Heavy-chain edits in an antibody Fv against a thioredoxin family protein

The site on this thioredoxin family protein from Gammaproteobacteria posed a mixed chemical problem. Its C-terminal helix presented acidic and amide side chains, which are costly to remove from water without polar partners, beside hydrophobic residues that offered nonpolar packing. All structures and binding effects reported here were computed, and none was measured.

Target sequence: MRIVEHLGQIEQTITEHRIVLLYVQAPNCGVCRVFLERVQGMEADFDDVQFIQANIADVPNIAGRFHVLTAPAVLVFLSGKEIYRGARYLKLDEIKEVLQDCQGV

Starting Fv: VH: QVQLVESGGGLVQPGRSLRLSCAASGFLFFIAYMHWVRQVPGKGLEWVSGINHDGSTIVYADFVKGRFTIARDNAKNSLFLQMNSLRAEDTALYYCAKAFATKFNKGHGMNVWGQGTTVTVSS VL: AIQMTQSPSSLSASVGDRVTITCRTSQTISSYLNWYQQKPGKAPKLLIYDASRLQSGVPSRFSGSGYGTDFTLTISSLQPEDFATYFCQQSYTSATAFGQGTKVEIK

Numbering was sequential along each chain and followed no antibody scheme. In the starting model, heavy-chain Leu28, Phe30, Ile31 and His53 covered a patch formed by target Ile83, Val98, Asp101 and Val105. In CDR-H3, heavy-chain Lys98 formed salt bridges with target Glu97 and Asp101, while the rest of the loop reached target Gln100, Gln103 and Arg18. Light-chain Tyr49 and Ser56 hydrogen-bonded to target Gln100 and Asp93, respectively. Each step was built on and compared with the reference, the best design up to that point, initially the starting Fv.

Step 1. Heavy-chain I31R had a strongly negative predicted binding outlook. Ile31, in CDR-H1, had rested against target Asp101 and Val105, whereas the variant could not be placed reliably. Despite the nearby acid, a long, charged arginine probably made a poor substitute for compact hydrophobic packing. The edit was dropped.

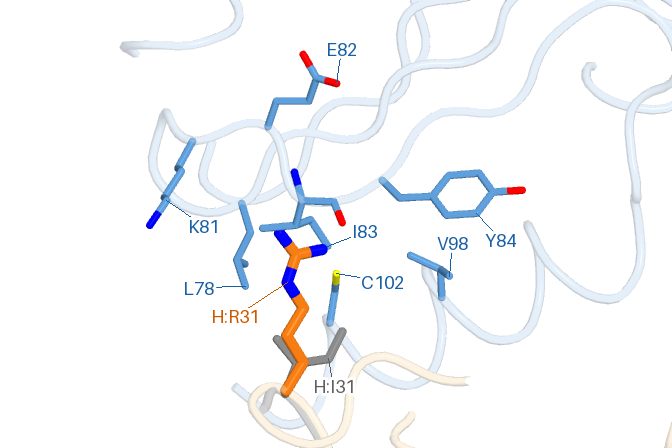
Heavy-chain I31R laid onto the earlier pose near target Ile83, Val98 and Cys102, with the old side chain gray, the new one orange and target residues blue. These views use one predicted model apiece and draw its polar contacts as dashes; the discussion ignores those that don't recur across predictions.

Step 2. Heavy-chain H53F/K103L was predicted to reduce affinity sharply. His53, in CDR-H2, had lain against target Val105, and Lys103, in CDR-H3, had only grazed target Gln103. No dependable complex emerged, so the loss could not be assigned to either edit, and neither was kept.

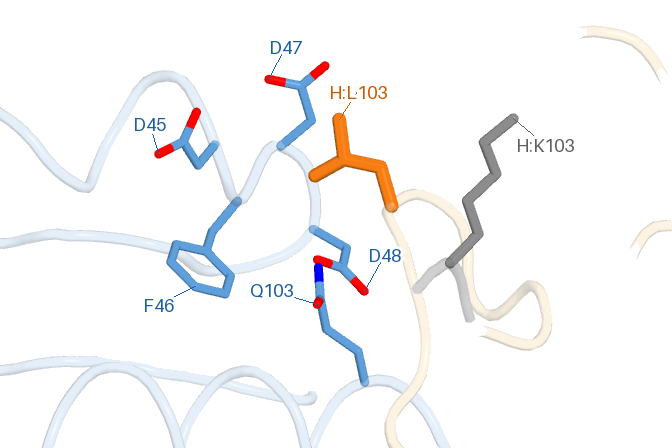
Heavy-chain K103L near target Asp47, Asp48 and Gln103.

Step 3. Heavy-chain K98T/A99L fell far below the reference in predicted binding. Lys98 had paired with target Glu97 and Asp101, while Ala99 scarcely reached the latter. The variant's position was uncertain. Removing a charge between two carboxylates was a plausible cause, although the bulkier leucine may have contributed. Both edits were discarded.

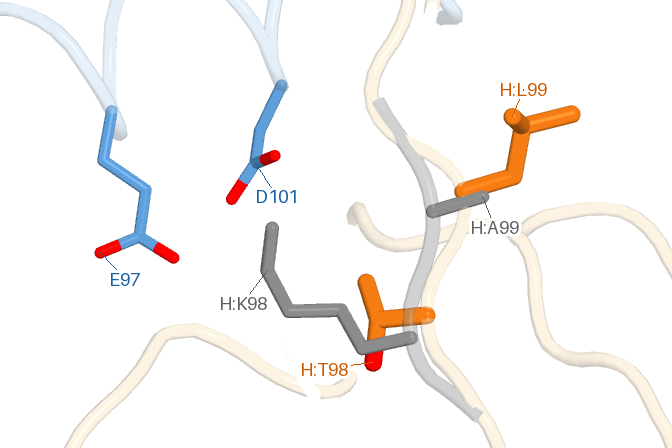
Heavy-chain K98T/A99L laid onto the earlier pose beside target Glu97 and Asp101.

Step 4. For heavy-chain K98Y/F104I, the computed outlook was strongly negative, and the pair was rejected. Tyrosine could not reproduce the salt bridges of Lys98, and the second edit removed an aromatic ring that had lain against target Arg18. Without a credible pose, the two effects remained inseparable.

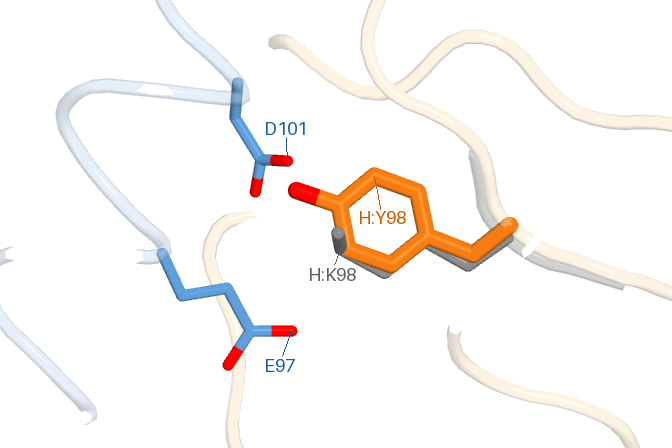
Heavy-chain K98Y laid onto the earlier pose beside target Glu97 and Asp101.

Step 5. Heavy-chain Y33L/F100R was predicted to enhance affinity and became the reference. Position 33, in CDR-H1, made no persistent target contact with either side chain. Arg100, in CDR-H3, preserved the packing of Phe100 against target Gln100 and added a salt bridge to target Glu97. Heavy-chain Ala101 gained a backbone hydrogen bond to target Gln100, while contacts from heavy-chain Ala101 and Asn105 to target Gln103, and from light-chain Ser56 to target Asp93, disappeared. A cation plausibly suited the acidic helix, but neither edit was tested alone.

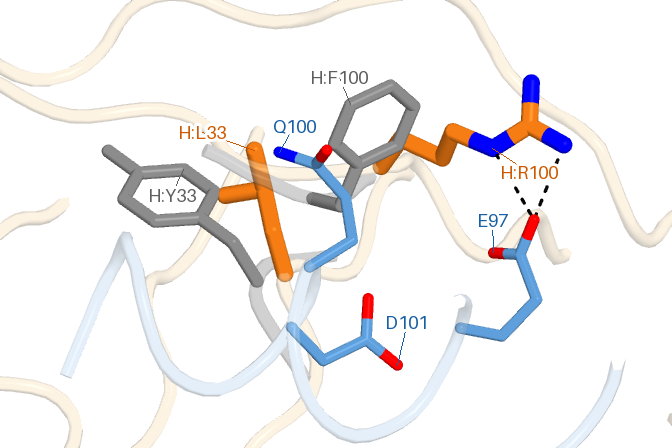
Heavy-chain Y33L/F100R with target Glu97, Gln100 and Asp101.

Step 6. Heavy-chain N105R greatly underperformed the reference in the predictions and was not retained. Asn105, in CDR-H3, no longer had a consistent target partner, yet its replacement left the binding mode unresolved. The contacts did not explain this loss.

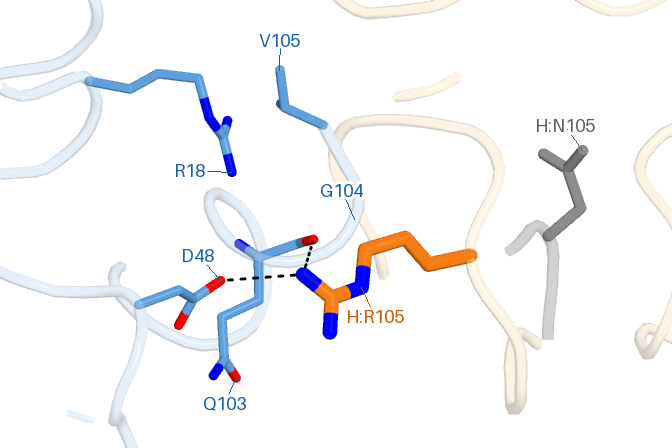
Heavy-chain N105R near target Arg18, Asp48 and Gln103.

Step 7. The modelled outlook for heavy-chain A101L was strongly negative. Ala101 had hydrogen-bonded to target Gln100 through its backbone, and the leucine variant yielded no reliable complex. A main chain this close to the helix may have left little room for a larger side chain. Alanine was retained.

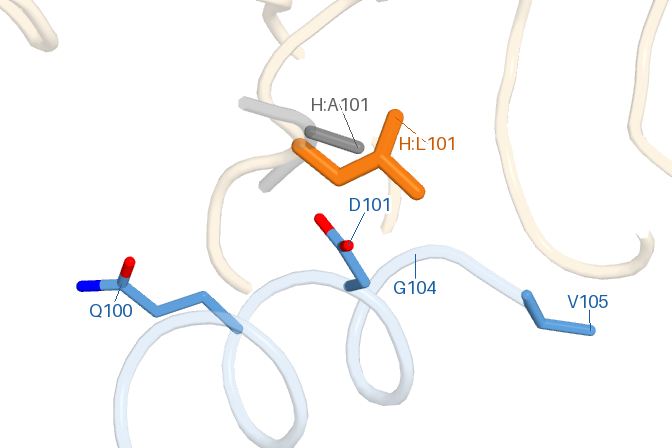
Heavy-chain A101L near target Gln100, Asp101, Gly104 and Val105.

Step 8. Heavy-chain A101F/K103G was predicted to be strongly affinity-reducing and was discarded. It added bulk at the backbone contact with target Gln100 and removed Lys103, which in this reference formed a salt bridge with target Asp48. Either change could have accounted for the poorly defined pose.

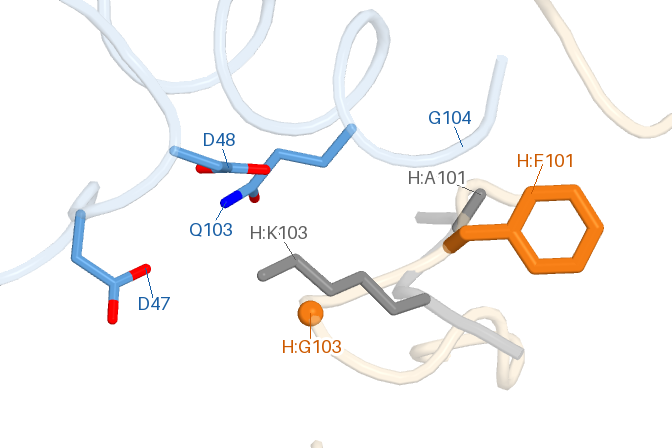
Heavy-chain A101F/K103G near target Asp47, Asp48, Gln103 and Gly104.

Step 9. Heavy-chain N111H outperformed the reference in predicted binding and replaced it. Asn111, in CDR-H3, had only brushed target Glu97, whereas histidine hydrogen-bonded to it. Heavy-chain Arg100 exchanged its salt bridge with that glutamate for a hydrogen bond to target Gln100, and heavy-chain Ala101 settled against target Asp101. The imidazole probably reached the carboxylate better than the shorter amide had, leaving the arginine free to engage the glutamine.

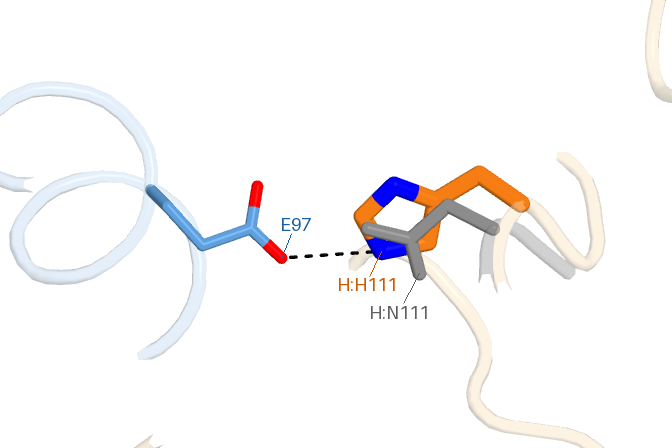
Heavy-chain N111H beside target Glu97.

Step 10. Heavy-chain R100K/H111M carried a strongly negative predicted outlook and was rejected. Lys100 and Met111 still lay against target Gln100 and Glu97, respectively, but both hydrogen bonds were gone. Heavy-chain Lys98 lost its salt bridge to target Glu97 and heavy-chain Ala101 lost both its contacts, while heavy-chain Asn105 met target Gly104. Packing apparently could not replace the polar network.

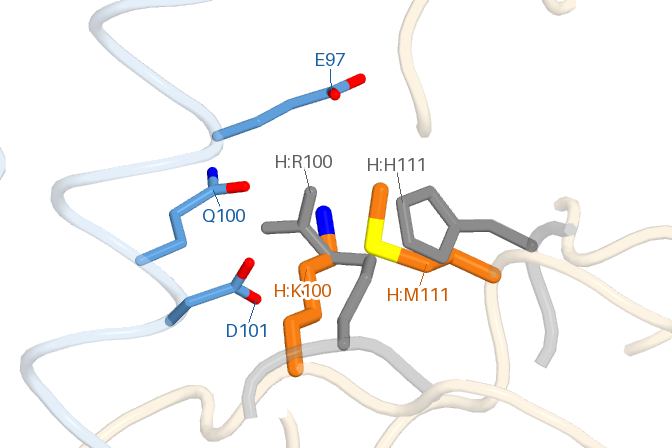
Heavy-chain R100K/H111M with target Glu97, Gln100 and Asp101.

Step 11. Heavy-chain R100S was predicted to lower affinity substantially. Where arginine had packed and hydrogen-bonded, serine barely reached target Gln100 and Asp101. Heavy-chain His111 gained packing with target Glu97, but heavy-chain Ala101 lost its backbone bond, and heavy-chain Lys103 lost its salt bridge to target Asp47 and its packing with target Asp48. Arginine, which was kept, therefore seemed to help position the surrounding loop.

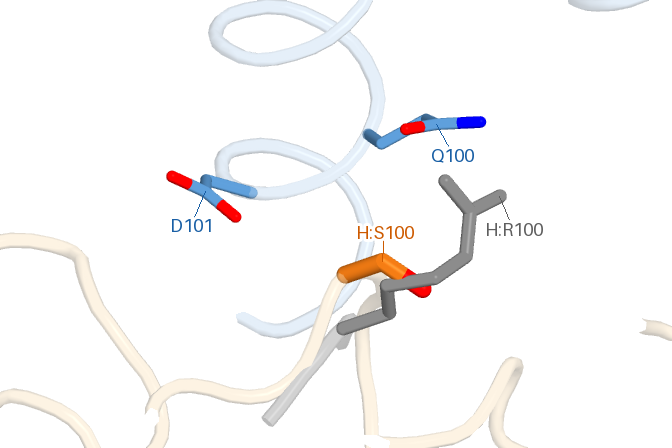
Heavy-chain R100S beside target Gln100 and Asp101.

Step 12. Heavy-chain H53L/T102S stood far below the reference in computed binding and was dropped. Leu53 largely withdrew from target Val105, and Ser102 kept only a glancing contact with target Gly104. The Fv shifted, bringing heavy-chain Gln1 to target Glu94, and heavy-chain Val2 and Arg100 to target Glu97. These gains, including a salt bridge, apparently did not offset the loss of the heavy-chain Ala101 contacts and the bridge from heavy-chain Lys103 to target Asp47.

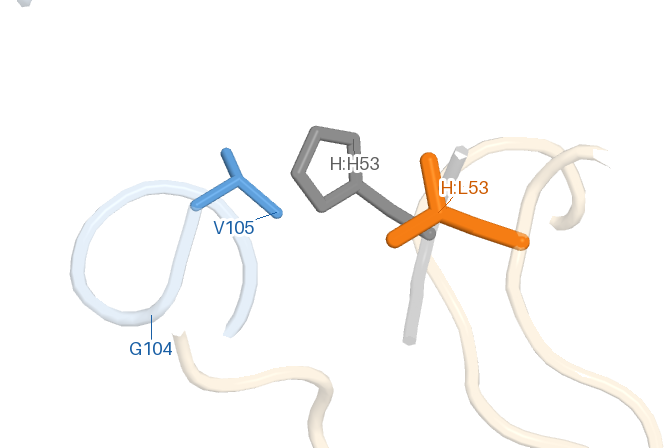
Heavy-chain H53L beside target Gly104 and Val105.

Step 13. The predicted outlook for heavy-chain K103N was strongly negative. Lys103 had engaged target Asp47 and Asp48, and with asparagine the complex could not be modelled reliably. This single edit suggested that the acidic loop favored a long, positive side chain, consistent with the paired leucine and glycine variants. Lysine stayed.

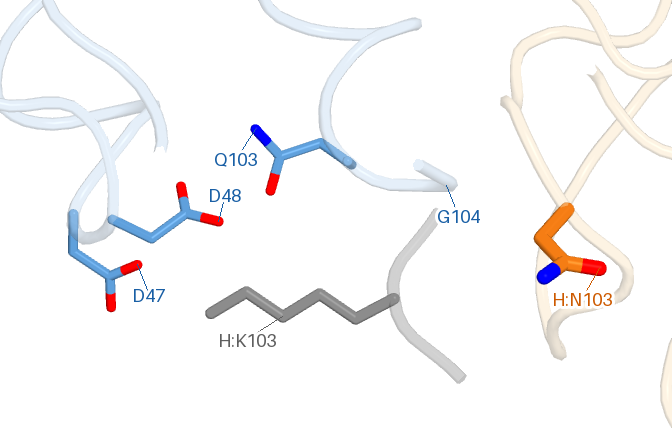
Heavy-chain K103N laid onto the earlier pose near target Asp47, Asp48, Gln103 and Gly104.

Step 14. Heavy-chain K98R was predicted to weaken binding greatly and was rejected. It preserved the charge that had bridged target Glu97 and Asp101, yet produced no trustworthy pose. Together with the threonine and tyrosine variants, this suggested that the position depended on lysine's size and geometry as well as its charge.

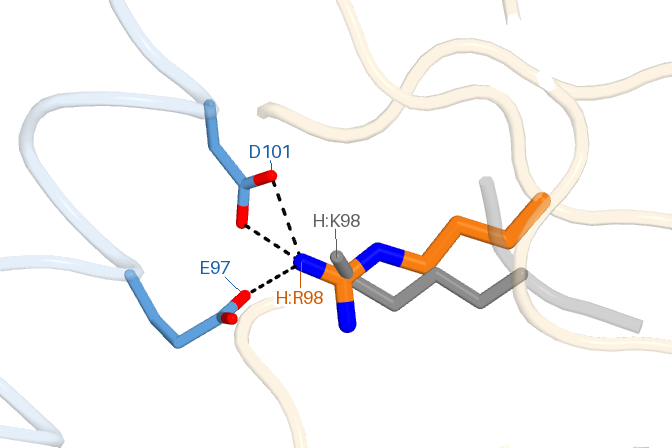
Heavy-chain K98R beside target Glu97 and Asp101.

Step 15. Heavy-chain R100T/A101H trailed the reference by a wide predicted margin and was discarded. Thr100 only skimmed target Gln100 and Asp101. His101 leaned on target Gln100 without alanine's backbone bond or its contact with target Asp101, and heavy-chain Lys103 lost its packing with target Asp48. The pair combined a shortening and an enlargement, both resembling earlier unfavorable edits.

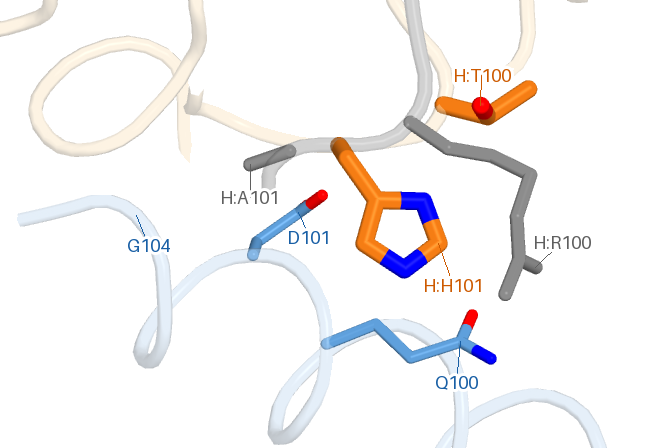
Heavy-chain R100T/A101H with target Gln100, Asp101 and Gly104.

Step 16. Heavy-chain L28R had a strongly negative modelled outlook. Leu28, in CDR-H1, had packed against target Ile83 and Val98. Arginine instead hydrogen-bonded to the backbone of target Ile83 and lay against target Tyr84, while heavy-chain Arg100 lost its packing with target Gln100. The new bond probably did not repay the lost hydrophobic fit, and leucine was retained.

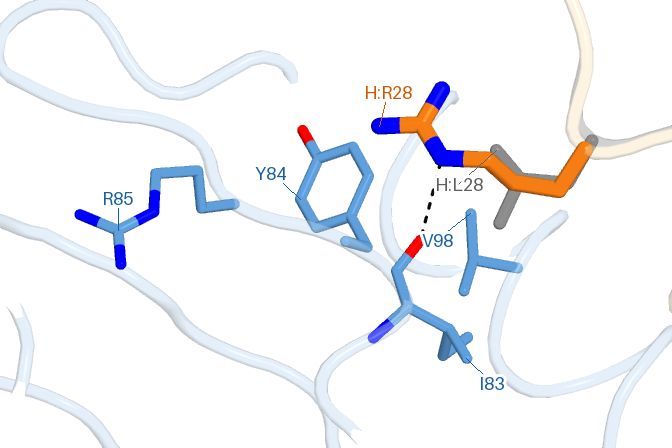
Heavy-chain L28R near target Ile83, Tyr84 and Val98.

Step 17. Heavy-chain L28F/H111N was predicted to reduce affinity severely and was not kept. It placed a larger ring at the contact with target Ile83 and Val98 and removed the histidine that had bonded to target Glu97. The pose was indeterminate. Because the second edit reversed an earlier gain, phenylalanine could not be judged separately.

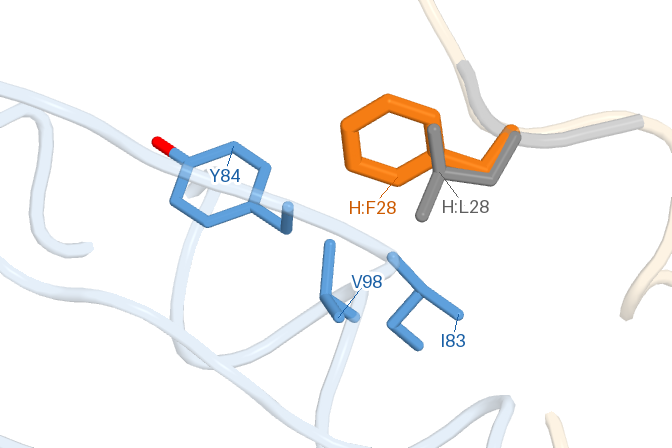
Heavy-chain L28F laid onto the earlier pose near target Ile83, Tyr84 and Val98.

Step 18. Heavy-chain H53Q/A101M fell well short of the reference in predicted binding and was rejected. It replaced the ring resting on target Val105 and enlarged the alanine beside target Gln100 and Asp101. No convincing complex was obtained. Crowding at position 101 would fit the leucine, phenylalanine and histidine variants, although Gln53 may also have contributed.

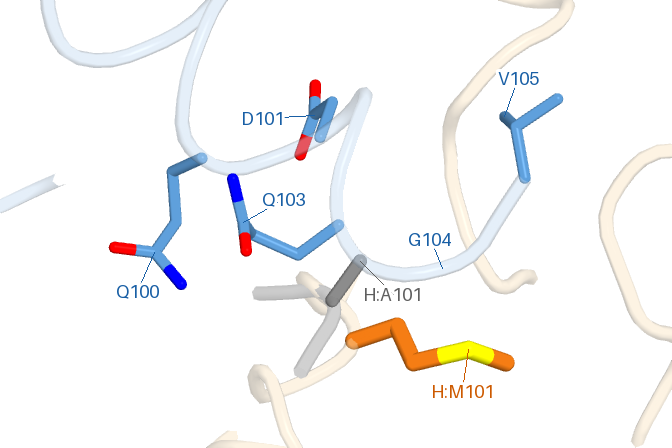
Heavy-chain A101M laid onto the earlier pose near target Gln100, Asp101, Gly104 and Val105.

The best design overall was that of step 9, carrying heavy-chain Y33L/F100R/N111H. Its predicted binding was far better than that of the starting Fv, and its interface was modelled with confidence.

Final Fv: VH: QVQLVESGGGLVQPGRSLRLSCAASGFLFFIALMHWVRQVPGKGLEWVSGINHDGSTIVYADFVKGRFTIARDNAKNSLFLQMNSLRAEDTALYYCAKARATKFNKGHGMHVWGQGTTVTVSS VL: AIQMTQSPSSLSASVGDRVTITCRTSQTISSYLNWYQQKPGKAPKLLIYDASRLQSGVPSRFSGSGYGTDFTLTISSLQPEDFATYFCQQSYTSATAFGQGTKVEIK

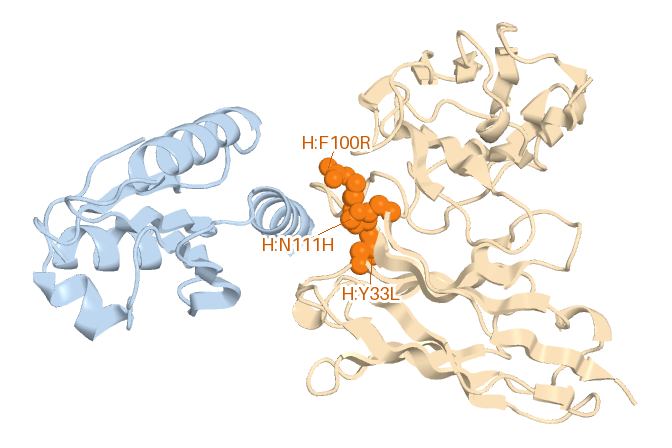
The whole final complex, with the target pale blue, the Fv pale orange and the side chains that differed from the start as orange spheres.

The predictions favored an interface carried by the heavy chain, with specific polar partners for the target's helix. These were heavy-chain Lys98 between target Glu97 and Asp101, a hydrogen-bonding His111 at target Glu97, and a long Arg100 that packed against and bonded to target Gln100. Beside them, a small heavy-chain Ala101 was favored where the backbone met the helix, and heavy-chain Lys103 supplied a positive charge to target Asp47 and Asp48.

At the hydrophobic patch, the favored design retained heavy-chain Leu28 and Phe30 against target Ile83, and heavy-chain Ile31 and His53 against target Val105. The evidence here was uneven, since Phe30 was never varied and His53 changed only alongside other edits. On the heavy chain, the predictions argued against bulk at 101, short side chains at 100, loss of charge at 103, and arginine at 28, 31, 98 or 105. Although the site was acidic, positive charge appeared to be favored only where the side chain also fitted its position.